Designing a minibinder against a Bacillaceae Mrr domain protein

This site poses a mixed chemical problem: leucines and aromatic rings from helices, strands and loops lie among charged and polar groups, so a binder has to cover nonpolar surface while accommodating neighbours that normally face water. The target is a restriction endonuclease type IV Mrr domain-containing protein from Bacillaceae, possibly a single domain of it, and the binder is a helical protein of 82 residues. All structures and outcomes here are computed rather than measured, with each change judged from its predicted interface.

Target sequence: MEELRQSSINQIDQMNGRQFEEYSSSLYESLGYHTEVTKESGDFGADLILKNNDETIIVQAKRYSNKVSIQAVQEIVAAKGFYSANHAWVVTNNYFTAPARKLADANDVLLLDRDLLIKLSAQVNRQNTQRPTKLEQSSL

Starting binder: HRTGGEQRQADRDARWLQDFLIDFMVLSGQFRQTDDRRLRARIVRELRPKFARALRIFERFRDLRAKFGDHEIRARAFLDAN

Predicted starting complex, target first:
Amino acid sequence: MEELRQSSINQIDQMNGRQFEEYSSSLYESLGYHTEVTKESGDFGADLILKNNDETIIVQAKRYSNKVSIQAVQEIVAAKGFYSANHAWVVTNNYFTAPARKLADANDVLLLDRDLLIKLSAQVNRQNTQRPTKLEQSSL
Amino acid sequence: HRTGGEQRQADRDARWLQDFLIDFMVLSGQFRQTDDRRLRARIVRELRPKFARALRIFERFRDLRAKFGDHEIRARAFLDAN
């Protein structure tokens, strides 16, 4: 797990923006969302649309070498209105500036920084590899 | 201003809240993906005491509440519905 976690973050850091969007999409599908990558990065301020029966979530996926600034949060807030989404997320392989965090808190934007992304990726990977051998649909 | 001891406690609580966010995202996802009533009940039973701990942390450290406010709203809505 430690080796896989270290390898995963190194691979994430080497991804281009599209690869990062596809990686993020696979994580959210493991959480039970239907995901759709928008055609162009930055189209109306959202990179991914997540849906389940109860909610629509828009996501920006920012693979940056520097901290994500307030602009990303401003963009996703505007996009939330355009897509009529219930929730808005910004995810990055890096960290957020303090102003970005303050604006996100004020607008109920979920921020997944590098530390949370590593933890989520590890949990999803553990979930996929630790299924019991007994059939879960059979009687217990 | 916080003392050094209070800052170390706030740092530990912030790390715990990050772990709670991840637990909530994973477990609520499993809840949505199953019709097994026993698994659904177990997920809710696991999350309720964690949410109660998160609320106690928020009462003590207001900056952590602001930082995690959307997670509080989402977790409360999930637990109230189930």

At the start, L21, I22 and M25 in binder helix 1 rest on a patch formed by target L31, W89, L110, L112, L116 and L120. Binder D19 pairs with target K119, while R74 in binder helix 3 reaches target Y33 and E55. Each trial makes one change to the reference, the best design so far, and is compared with it.

1. Q: What follows from changing Q to Y at position 30, in helix 1? A: The variant ranks far lower, and the starting design remains the reference. Q30 only grazes target Q127, yet with tyrosine the binder cannot be placed reliably. Losing so faint a contact explains little, so the bulky ring may be the difficulty.

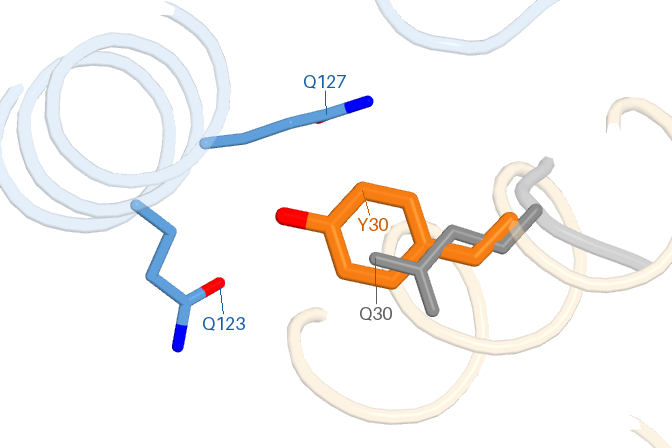
Q to Y at position 30, with the old side chain in gray, the new one in orange, and target Q123 and Q127 in blue. These views use one predicted model apiece and draw its polar contacts as dashes; a bond that most other predictions lack is treated as absent in the text.

2. Q: How does M to W at position 25, in helix 1, fare? A: It is predicted to be deleterious, so methionine stays. M25 nestles against target L31, W89 and L112, whereas the tryptophan variant has no dependable binding arrangement. A flexible chain probably fits among these residues more easily than a rigid double ring.

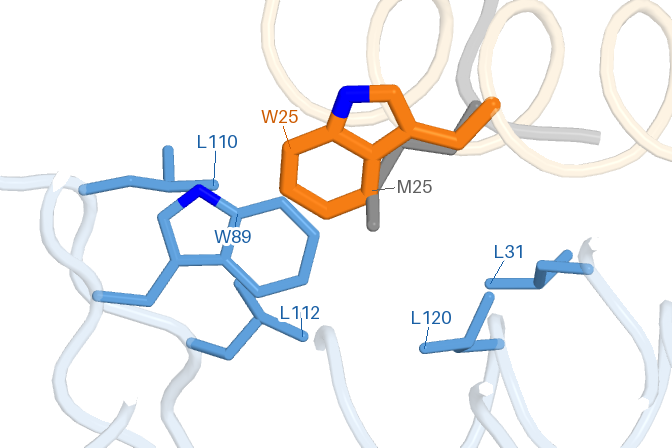
M to W at position 25, with target L31, W89, L110, L112 and L120.

3. Q: And M to A at position 25? A: This variant is expected to be a much weaker binder and is dropped. Its placement is uncertain, and a methyl group is unlikely to reach target L31, W89 and L112 as methionine does. Together, the two substitutions suggest a space that needs filling without crowding.

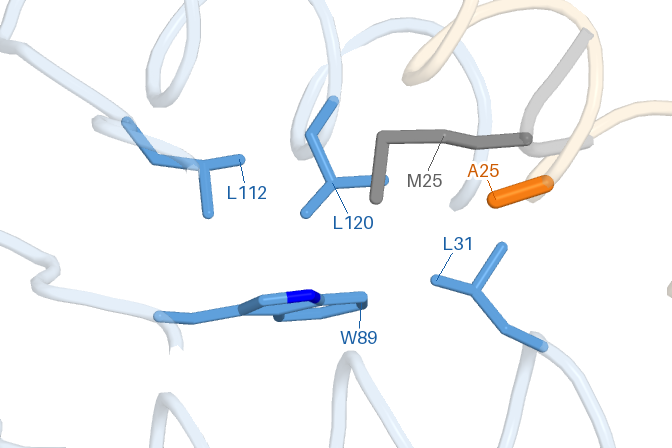
M to A at position 25, with target L31, W89, L112 and L120.

4. Q: What does D to L at position 70, in helix 3, do? A: It is predicted to be neutral, and the reference keeps aspartate. D70 brushes target H87, D108 and L110, while leucine settles against D108. Setting a hydrocarbon beside a carboxylate presumably offers little hydrophobic reward.

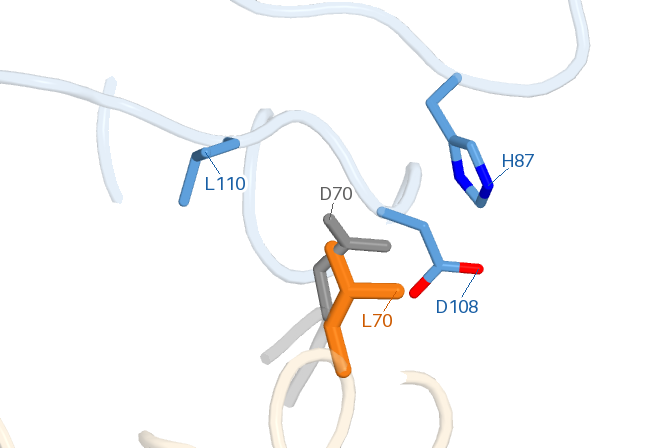
D to L at position 70, with target H87, D108 and L110.

5. Q: What is the effect of Q to N at position 33, in helix 1? A: The design ranks higher and becomes the reference. Both amides hydrogen-bond to the backbone of target S30, but asparagine gives up contact with target G32, and binder H71 leaves target L110. The shorter chain may hold the same bond with less loss of freedom, though the contacts alone do not explain the gain.

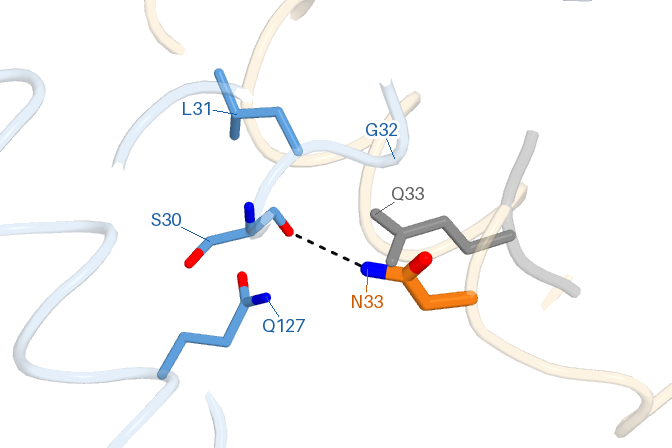
Q to N at position 33, with target S30, L31, G32 and Q127.

6. Q: How does N to H at position 33 compare? A: It is predicted to bind far worse, so N33 is retained. Asparagine bonds to the backbone of target S30, while histidine yields no trustworthy model of the complex. Imidazole can also donate a hydrogen bond, but its size and geometry may not suit this spot.

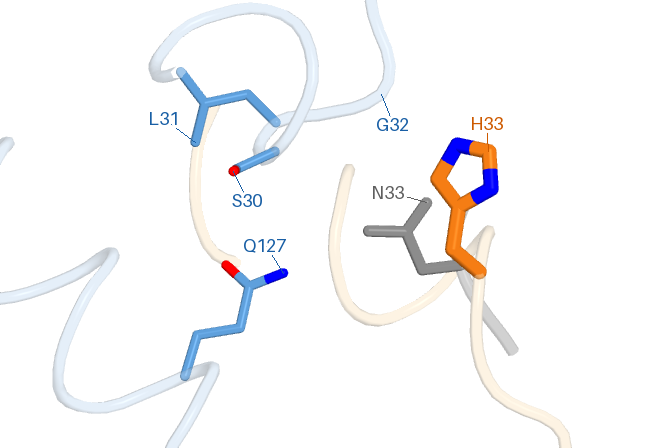
N to H at position 33, with target S30, L31, G32 and Q127.

7. Q: What happens with D to Y at position 23, in helix 1? A: The variant ranks lower and is set aside. D23 skims target Q123, whereas tyrosine lies against target L120 with the binder docked differently. The new nonpolar contact may come at the expense of the overall fit.

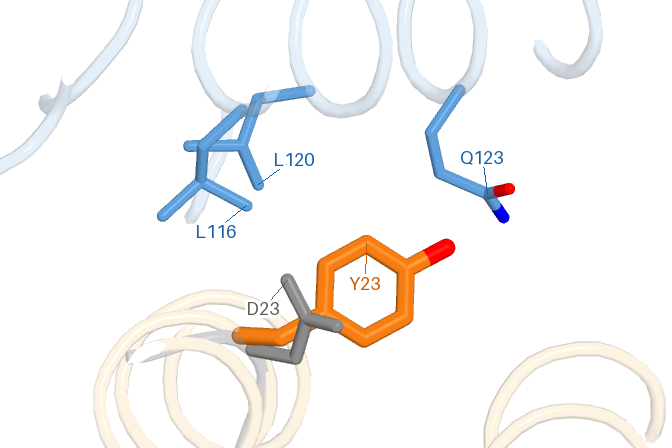
D to Y at position 23, with the old binder laid onto the new pose beside target L116, L120 and Q123.

8. Q: Where does L to F at position 27, in helix 1, rank? A: It ranks far lower, leaving the reference unchanged. L27 has no lasting contact with the target, yet phenylalanine leaves the docking unresolved. The contacts offer no explanation, although an effect on the binder's own packing is possible.

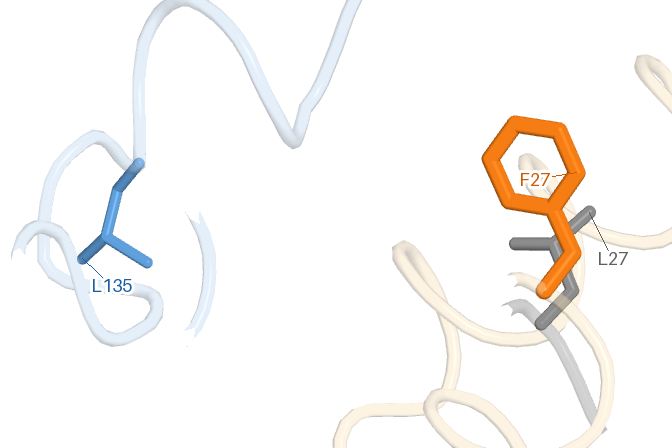
L to F at position 27, with target L135.

9. Q: What comes of R to T at position 32, in helix 1? A: The change is predicted to be strongly deleterious and is not kept. In the reference, R32 hydrogen-bonds to the backbone of target L31; with threonine, no reliable complex emerges. Threonine is probably too short to span that gap, and it is also less suited to a helix.

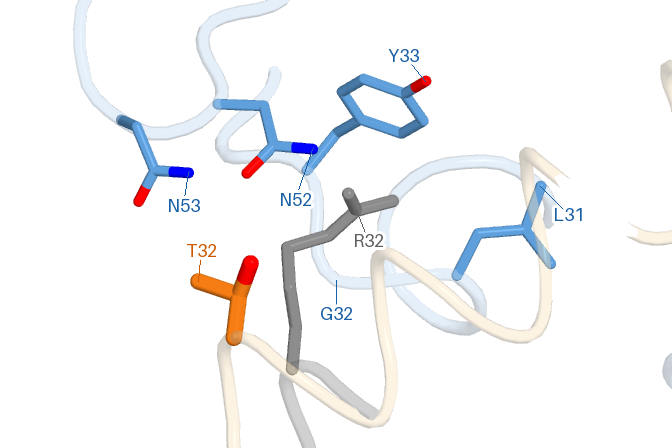
R to T at position 32, with target L31, G32, Y33, N52 and N53.

10. Q: How does the design respond to Q to L at position 18, in helix 1? A: It is expected to be a weaker binder, so glutamine remains. Q18 leans on target L116, which might seem a natural partner for leucine, but the variant has no well-defined placement. The position may be partly exposed to water, which would suit an amide.

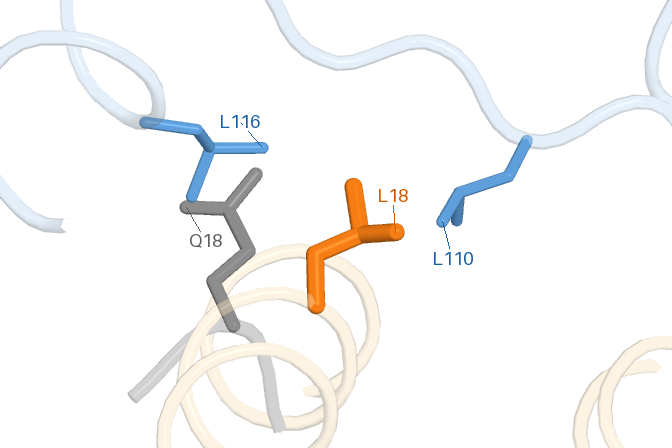
Q to L at position 18, with target L110 and L116.

11. Q: What results from V to R at position 26, in helix 1? A: The variant is predicted to bind worse, and valine stays. Either residue touches target Q123. With arginine, binder H71 regains target L110 and binder R74 bonds to target H87, but binder D70 loses its packing against H87. The hydrogen bonds from binder Q30 to target Q127 and from binder N33 to target S30 also disappear, and these losses apparently outweigh the gains.

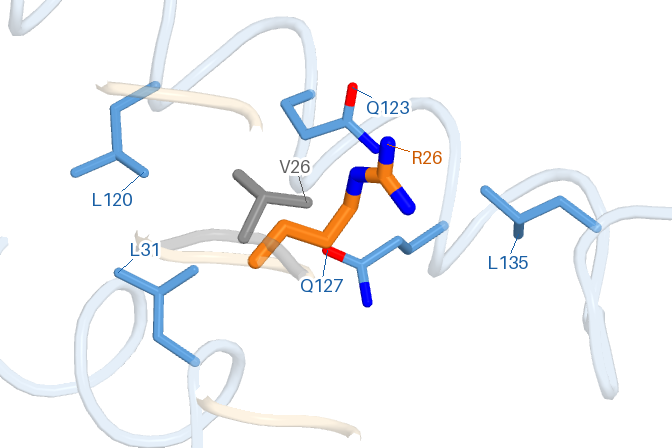
V to R at position 26, with target L31, L120, Q123, Q127 and L135.

12. Q: What about L to I at position 27? A: It ranks far below the reference and is discarded. Leucine makes no persistent target contact, yet its isomer leaves the binder's position in doubt. The contacts again give no answer; branching next to the backbone might disturb the helix or its packing.

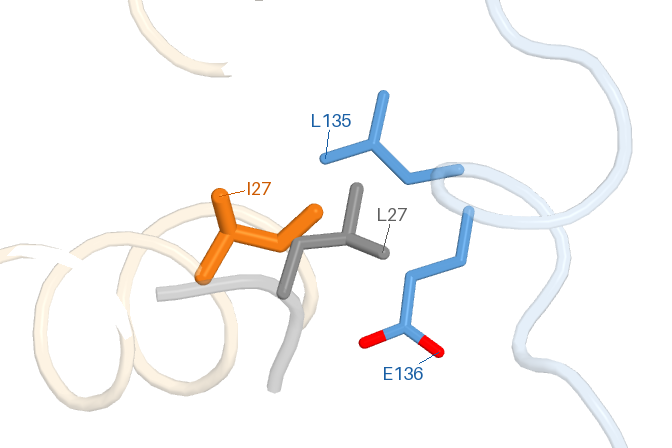
L to I at position 27, with target L135 and E136.

13. Q: How does Q to E at position 30 turn out? A: It is predicted to be strongly beneficial, and E30 joins N33 in the new reference. Q30 rests against target Q127 and hydrogen-bonds to it, whereas glutamate forms a salt bridge with target R131. In helix 3, binder D70 gains contact with target L110, and binder I73 with target H87. Adding a complementary charge with almost no added bulk plausibly drives the improvement.

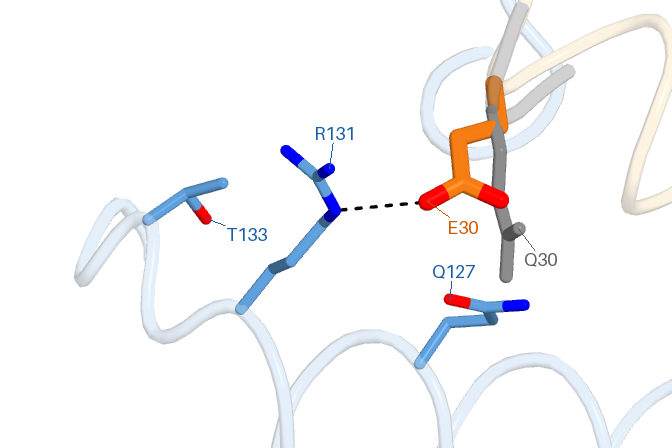
Q to E at position 30, with target Q127, R131 and T133.

14. Q: What is predicted for R to E at position 32? A: The variant is predicted to bind much worse, so arginine is kept. R32 now hydrogen-bonds to target Y33 and the L31 backbone and lies against target N52, while the glutamate variant cannot be docked with confidence. Glutamate lacks arginine's reach and donor groups, and nearby target E55 may repel it.

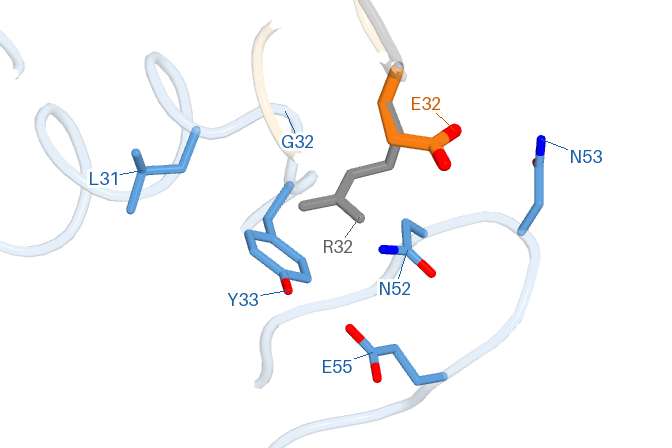
R to E at position 32, with the variant laid onto the earlier design's pose beside target L31, G32, Y33, N52, N53 and E55.

15. Q: What does V to F at position 26 bring? A: The design ranks far lower and is not carried forward. Valine contacts target Q123, while phenylalanine also reaches L31, L120 and Q127, and the binder shifts. Binder Q18 gains a hydrogen bond to target D115, and both Q18 and D19 press against target K119. However, binder L21 leaves target L110, binder M25 leaves target L120, and binder D70 loses its hydrogen bond to target H87. The ring seems to lever the binder off more useful contacts.

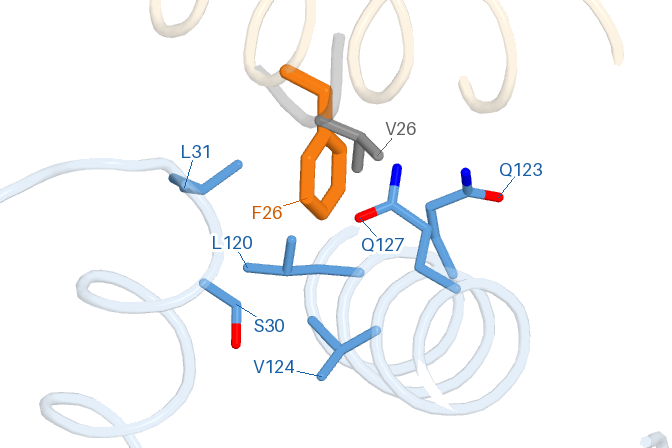
V to F at position 26, with target S30, L31, L120, Q123, V124 and Q127.

16. Q: How does K to R at position 67, in helix 3, fare? A: The variant is expected to be a stronger binder and becomes the reference. Lysine lies against target R101, bringing two positive charges together. Arginine stays near R101 but no longer presses on it. Its more diffuse charge may be easier to accommodate, though no new attraction accounts for the result.

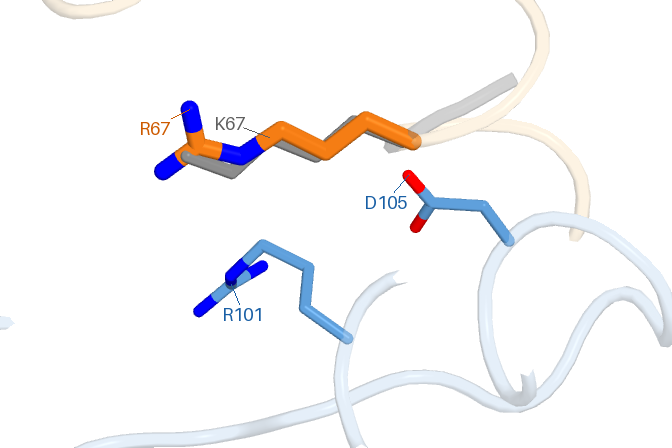
K to R at position 67, with target R101 and D105.

The best design overall carries Q to E at position 30, Q to N at position 33 and K to R at position 67. It ranks far higher than the start, and its interface is predicted with confidence.

Final binder: HRTGGEQRQADRDARWLQDFLIDFMVLSGEFRNTDDRRLRARIVRELRPKFARALRIFERFRDLRARFGDHEIRARAFLDAN

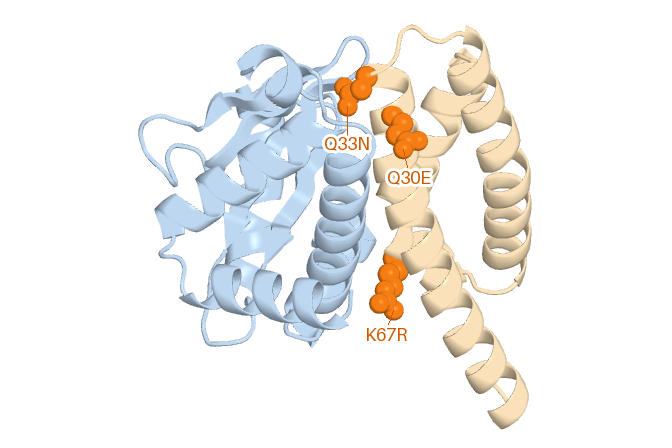
The whole final complex, with the target in pale blue, the binder in pale orange and the side chains that differ from the start as orange spheres.

The predictions favor a nonpolar face on binder helix 1, with L21, I22 and M25 covering target L31, W89, L110, L116 and L120. Flexible methionine is preferred to alanine or tryptophan at position 25, and compact valine to arginine or phenylalanine at position 26.

Around that face, they favor closely matched polar groups: glutamate at 30 for target R131, arginine at 32 for the target L31 backbone, a short amide at 33 for the target S30 backbone, and glutamine at 18 beside target L116. In helix 3, arginine is preferred to lysine at 67. Binder D70, I73 and R74 gather around target H87, and salt bridges join binder D19 to target K119 and binder R74 to target E55, although positions 19, 21, 22, 73 and 74 are untested.

The models argue against aromatic rings at binder positions 23, 25, 26, 30 and 33, and against a short or acidic residue at 32. They also favor keeping L27, even though it has no steady contact with the target.